# Fitting a helical minibinder to a DUF3299 domain-containing protein

How can a helix cover a surface that is both oily and charged? This site on a DUF3299 domain-containing protein from Flavobacteriales mixes aromatic and aliphatic side chains with acidic groups and a glycine-rich loop. A binder has to bury the nonpolar parts while replacing the hydrogen bonds that the polar parts make with water.

Target sequence: MRWLTLKHLFVLLLALQVSSFINKEPFNLSWKSLSETSFSEYFNETKNIWTLEGVFPVSIRKLNGSDVKITGYVIPIDIKKRSYVLSAYPYSSCYFCGGAGPESIVNLQLNDLNHHIETDAIKTFSGVLDLQSRPKNGFYFTLINARIEN

Starting binder, 94 residues: DHFLRGLSPRERRAVRRVRRYFRRARRRLLRLLRRLRGRSLEEAAEEVERFLQREQEIAFRRYGGPNERAARIEILRQVQILRDEFLFHRGQQQ

Co-folded model of the target and the binder:
Amino acid sequence: MRWLTLKHLFVLLLALQVSSFINKEPFNLSWKSLSETSFSEYFNETKNIWTLEGVFPVSIRKLNGSDVKITGYVIPIDIKKRSYVLSAYPYSSCYFCGGAGPESIVNLQLNDLNHHIETDAIKTFSGVLDLQSRPKNGFYFTLINARIEN
Amino acid sequence: DHFLRGLSPRERRAVRRVRRYFRRARRRLLRLLRRLRGRSLEEAAEEVERFLQREQEIAFRRYGGPNERAARIEILRQVQILRDEFLFHRGQQQ
């Protein structure tokens, strides 16, 4: 009887440990939250052009520098360098086909460049969210050290 | 479209006029790109940027008055989209 009670306590302690590891999962980042980003006029004195700065809502500003995960359509942007973005929309309706705005793409800085990912594959990526209001590379959102979750 | 949801009906109409203008500008850009097929990336990019800056200037004069902040933002958004579309398609041809 008391020997079985210790087994139940051990199983309960293991369940608490598993629950603690689950609580360290990346935060879920939604396209809805990213789409709440607004834009303001910005004069880039270096390039002497008018462009846009991103103004991020609190819902994603608080996630800047945190590990996040997001699911979307994979779109290759440089085939030779194996550079990808994650899109809210499939290729035919995406930002690069004039179907959506800059709030609908996330740049992926992969931690491992040996991945071959087909266009429009639906994948979940995790990584450190990096927000750039005045991006040099044109991406307002980036996942740093990005990795496939499934 | 979250940008439109935050706008008054008048502002939404102004944004839609800008979007209609840039749908036409996109068709002009596609014609320009056909003429540039034999050019280097650097030469093509210079021509495309001149085209986009001219379209931006025209659109600002027509739609982007001092009280038309939503229209001005949409003009810059459309120019950015067209520039990135051009660069994307050139990157696919490498």

At the outset, the binder's third helix makes most of the contacts. Each step alters the working design, the best one so far. All structures and binding outcomes here are computed predictions, untested by experiment.

## Step 1: F88M and Q92E

Problem: What do F88M and Q92E, late in helix 3, do to the strength of the complex?

Solution: They are predicted to weaken it. F88 lies against target I75, I77, Y91 and F96, whereas methionine keeps only the aromatic partners. E92 loses the glutamine's hydrogen bond to the target's P76 backbone. Either loss could be responsible.

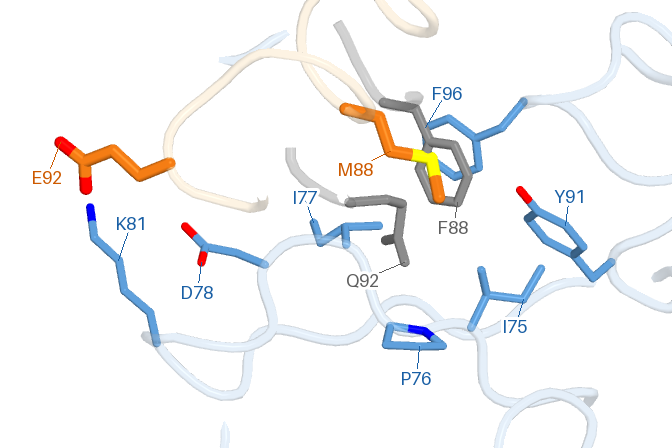
F88M and Q92E near target I75, P76, I77, Y91 and F96, with old side chains gray, new ones orange and target residues blue. Only one of the repeated predictions is pictured each time, with dashes for its possible hydrogen bonds; the discussion ignores those that don't recur across predictions.

## Step 2: H2F, L76Y and R77Y

Problem: Is binding preserved, improved or reduced following H2F, L76Y and R77Y?

Solution: Greatly reduced, by prediction. In helix 3, Y76 loses target T51, and Y77 trades a salt bridge with target E103 for a hydrogen bond. Near the N-terminus, F2 loses target E36. Binder R72 and I73 also shed contacts, suggesting that the new rings displace the helix.

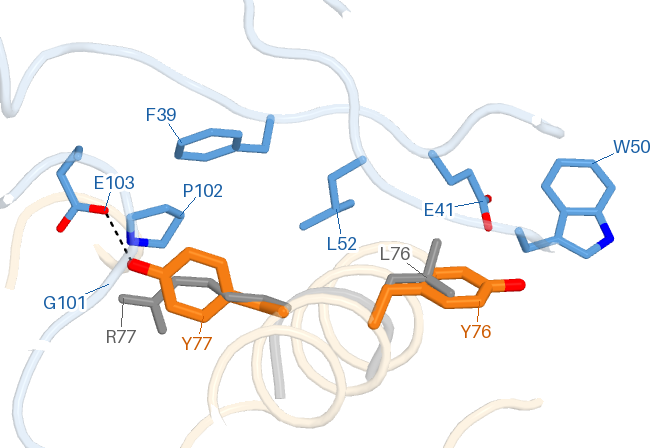
L76Y and R77Y beside target F39, W50, L52 and E103.

## Step 3: Q56W and Q80F

Problem: How would you describe the impact of Q56W and Q80F on binding?

Solution: Strongly negative in the model. W56 in helix 2 leans on target W50, and F80 in helix 3 meets target T51 and L52, but Q80's hydrogen bond to target Y140 disappears. The added bulk may fit poorly.

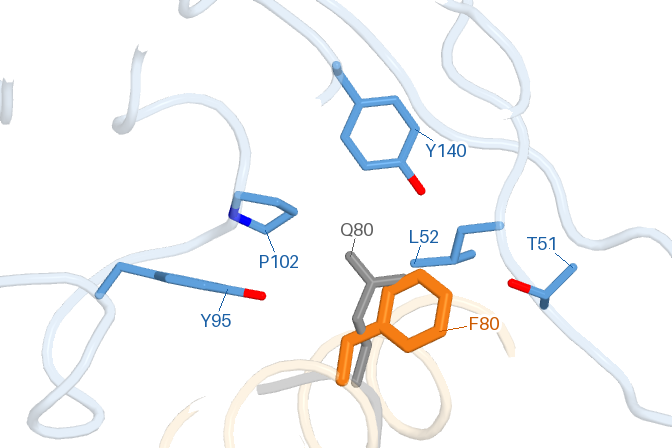
Q80F among target T51, L52, Y95, P102 and Y140.

## Step 4: F88N and Q94R

Problem: What do F88N and Q94R do to the strength of the complex?

Solution: They lower its predicted strength. N88 hydrogen-bonds to the target's P76 backbone, and the terminal R94 pairs with target D78. These polar gains apparently cannot repay the lost hydrophobic contact with target I75, I77 and Y91.

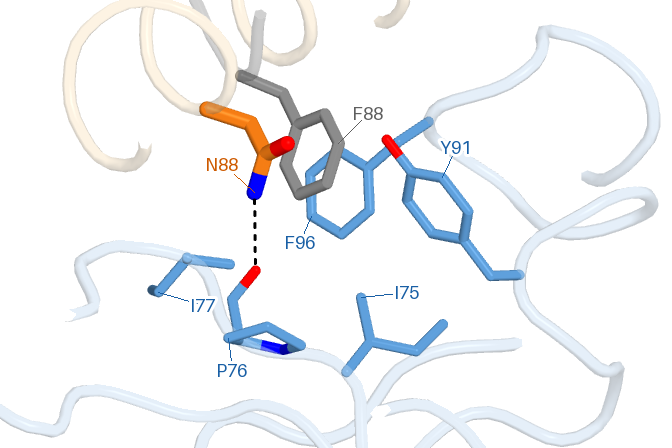
F88N beside target I75, P76, I77, Y91 and F96.

## Step 5: R77G and I81M

Problem: Is binding preserved, improved or reduced after R77G and I81M, midway along helix 3?

Solution: Predicted binding improves, and both substitutions enter the working design. M81 keeps target Y95 and also reaches target G98, while glycine gives up the salt bridge to target E103. The longer, flexible methionine plausibly follows the target's loop better than branched isoleucine.

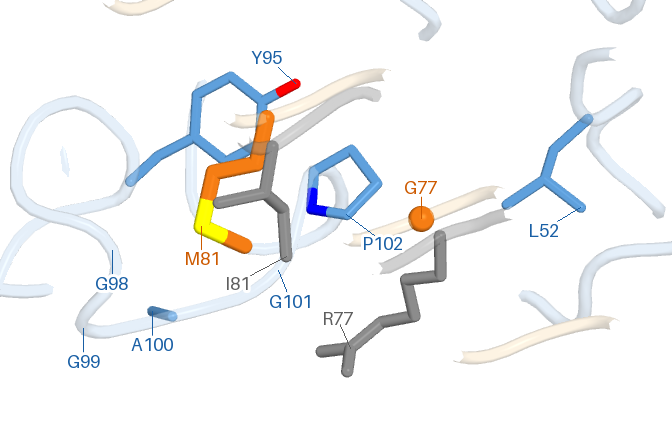
R77G and I81M near target L52, Y95 and G98.

## Step 6: E68Q and G77R

Problem: What impact do E68Q and G77R have on binding?

Solution: Negligible, as computed, so neither is kept. Binder loop position 68 has no lasting target partner either way. R77 regains target L52 and its salt bridge with target E103 to no evident benefit, which points to methionine as the likelier source of the previous gain.

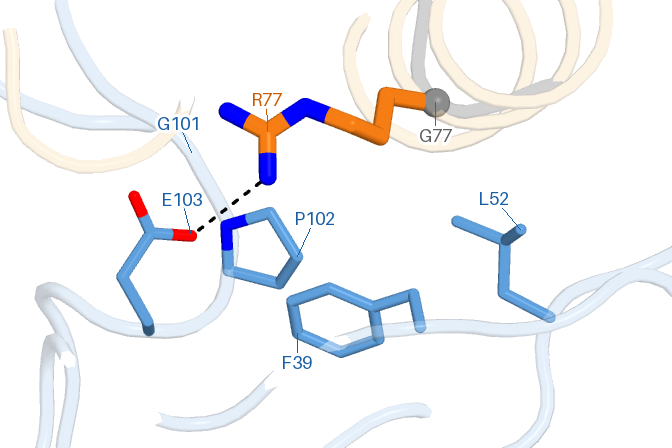
G77R beside target F39, L52 and E103.

## Step 7: R69H, L76N and M81V

Problem: What happens to the complex with R69H, L76N and M81V, all in helix 3?

Solution: It is predicted to weaken severely, and the binder can no longer be placed reliably. In the working design, L76 nestles among target E41, W50, T51 and L52, M81 meets target Y95 and G98, and R69 is peripheral. Making the leucine polar and shortening the methionine probably undermines the middle of the interface.

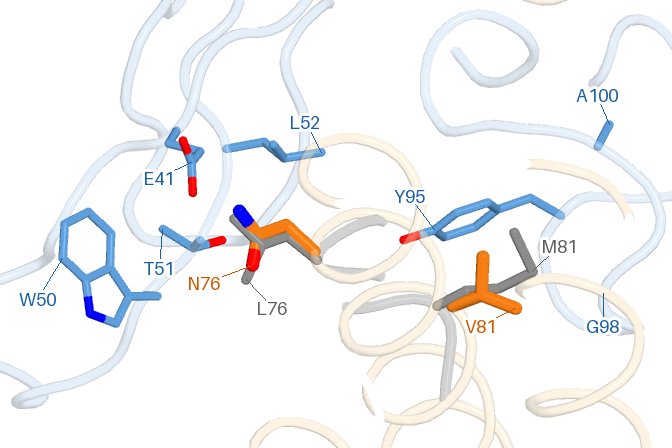
L76N and M81V overlaid on the earlier pose, near target W50, L52 and Y95.

## Step 8: F60R, D84Y and F88I

Problem: Is binding preserved, improved or reduced following F60R, D84Y and F88I?

Solution: Improved in the model, and all three carry forward. Where F60 had no steady partner, R60 links helix 2 to target E41 by a salt bridge and rests against target W50. Y84 exchanges aspartate's bond to target Y95 for a niche formed by target P102, I105, G138 and F139, hydrogen-bonding to the G138 backbone. I88 retains only target I75 and Y91, so it may simply be tolerated.

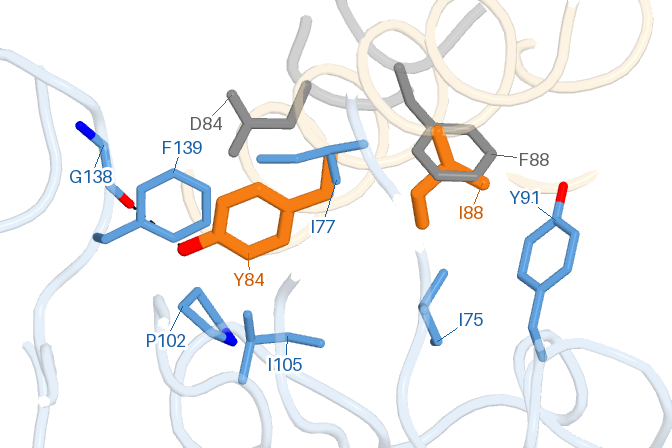
D84Y and F88I among target I75, Y91, P102, I105, G138 and F139.

## Step 9: R60E, I88T and Q92I

Problem: How would you describe the impact of R60E, I88T and Q92I?

Solution: Predicted binding suffers badly, with no dependable bound arrangement. E60 would presumably repel target E41, T88 would offer less hydrophobic surface to target I75 and Y91, and isoleucine cannot reproduce Q92's hydrogen bond, now made to target T119.

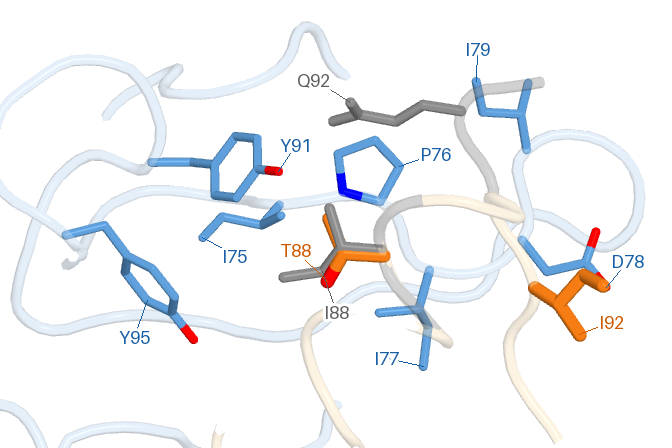
I88T and Q92I overlaid on the earlier pose, near target I75, I77 and Y91.

## Step 10: Q56D and G91F

Problem: What do Q56D and G91F do to the strength of the complex?

Solution: They sharply weaken the modelled complex. The shorter D56 loses the hydrogen bond to the target's W50 backbone. Late in helix 3, F91 touches target I77 and D78 but forfeits glycine's backbone bond to target I79. Binder Q80 also leaves target P102 and G138, suggesting a wider shift.

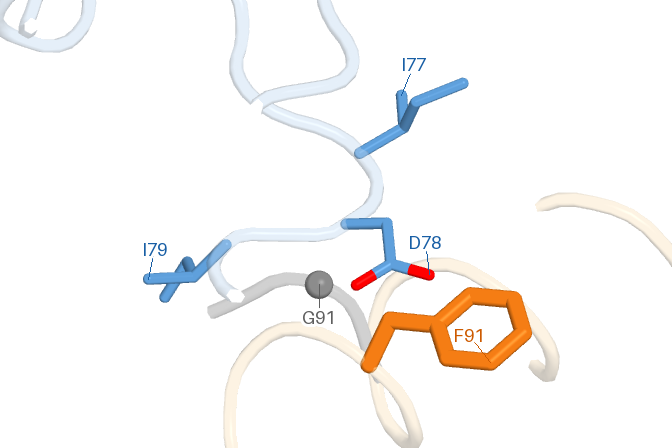
G91F beside target I77, D78 and I79.

## Step 11: G77R and G91A

Problem: Is binding preserved, improved or reduced with G77R and G91A?

Solution: It is expected to improve, and both join the working design. R77 bridges to target E103 and lies along target F39, L52 and P102, while A91 tucks its methyl group against target P76 and I77. Since arginine brought no gain in step 6, the benefit may come from helix-favoring alanine, or from arginine's changed surroundings.

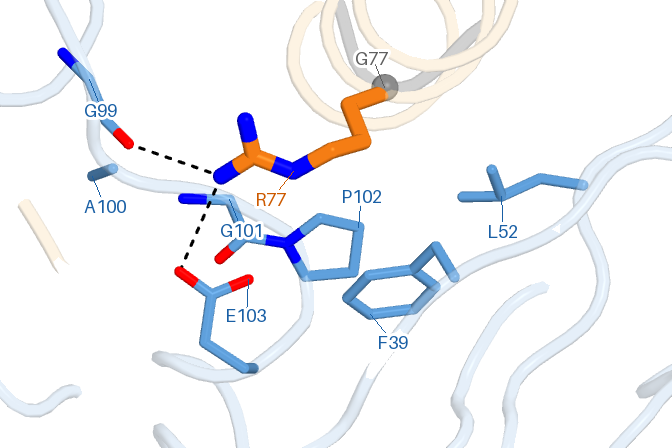
G77R among target F39, L52, P102 and E103.

## Step 12: R26Y and A91S

Problem: How do R26Y and A91S affect binding?

Solution: Negligibly, by prediction, and the working design stands. In helix 1, tyrosine contacts target F96 as arginine does. S91 stays against target I77 and hydrogen-bonds to the target's P76 backbone, so another small residue seems acceptable here.

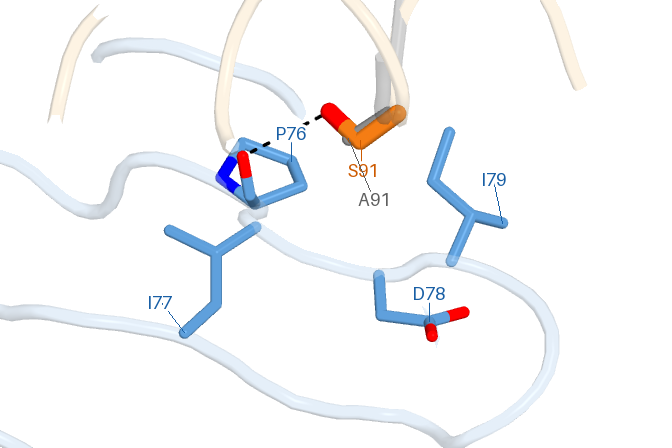
A91S beside target P76, I77, D78 and I79.

## Step 13: A25V, S40P and Q78R

Problem: What do the binder substitutions A25V, S40P and Q78R do to the strength of the complex?

Solution: Nothing notable is predicted, and none is adopted. Binder positions 25, in helix 1, and 40, in a loop, make no persistent target contact. In helix 3, R78 extends glutamine's backbone bonding from target G98 to G99 and A100, perhaps only offsetting the cost of shedding water.

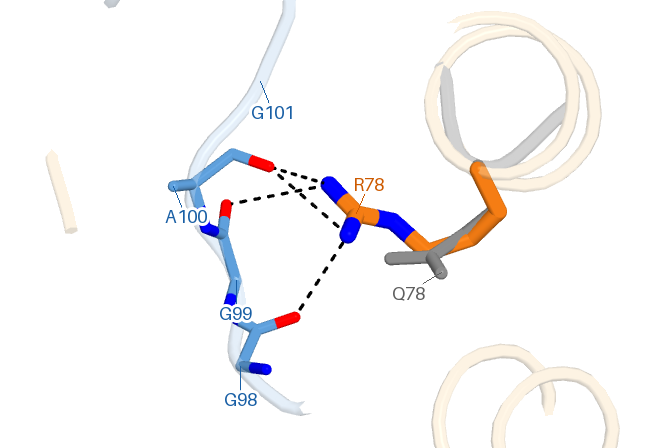
Q78R alongside target G98, G99, A100 and G101.

## Step 14: R23L and Q80M

Problem: Is binding preserved, improved or reduced following R23L and Q80M?

Solution: Preserved in the model, and the working design is unchanged. L23 in helix 1 makes firmer contact with target C97. M80 keeps target P102 and G138 and adds Y140, but loses the bond to the G138 backbone, possibly an even exchange.

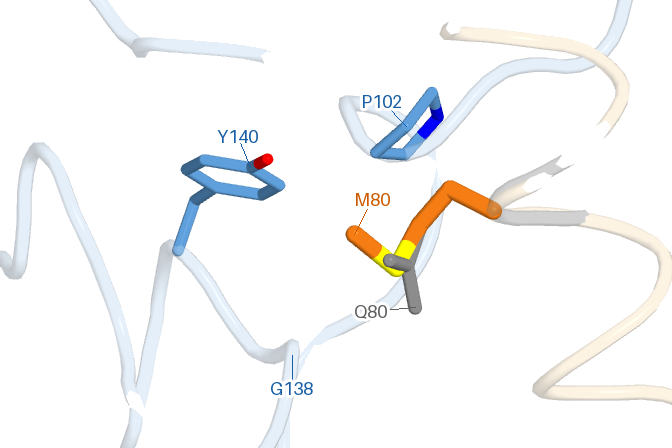
Q80M beside target P102, G138 and Y140.

## Step 15: Q56Y, Y84F and Q94R

Problem: How would you describe the impact of Q56Y, Y84F and Q94R?

Solution: Negative, as computed, so they are dropped. Each removes a hydrogen bond to the target's backbone, at W50, G138 and I79 respectively. R94 leaves the surface, and binder R60 loses target E41 and W50. The damage cannot be assigned to one substitution.

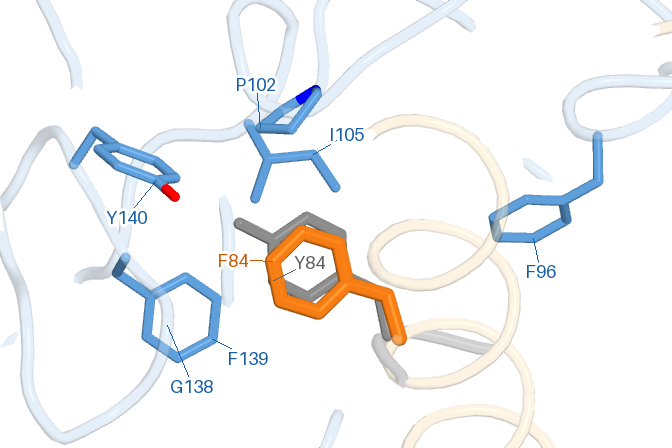
Y84F among target P102, I105, G138 and F139.

## What this target wants from a binder

The best design comes from step 11 and is predicted to bind far better than the start. It carries F60R, I81M, D84Y, F88I and G91A, with the original R77 restored.

Final sequence: DHFLRGLSPRERRAVRRVRRYFRRARRRLLRLLRRLRGRSLEEAAEEVERFLQREQEIARRRYGGPNERAARIEILRQVQMLRYEFLIHRAQQQ

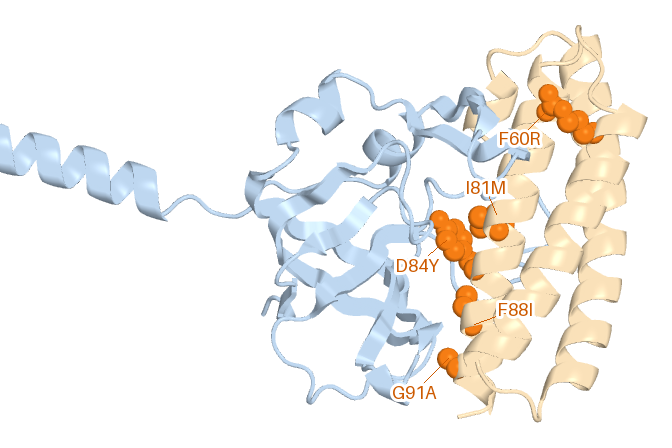
The final complex, with the target pale blue, the binder pale orange and side chains that differ from the start as orange spheres.

The predictions favor a hydrophobic ridge along binder helix 3: leucine at 76 against target W50 and L52, methionine at 81 along the target's Y95 to P102 loop, and isoleucine at 88 against target I75, Y91 and F96. Tyrosine at 84 supplies both a ring and a bond to the target's G138 backbone, and position 91 suits a small residue such as alanine or serine.

Around that ridge, they favor arginines at 60 and 72 facing target E41, and glutamines at 56 and 94 bonding to the target's backbone. Arginine at 77 complements target E103, though its own benefit is uncertain, and position 80 accepts glutamine or methionine.

Because substitutions came in groups, the warnings are inferences. The predictions disfavor polar residues at 76 or 88, acids at 56 or 60, and aromatic rings at 56, 76, 77, 80 or 91.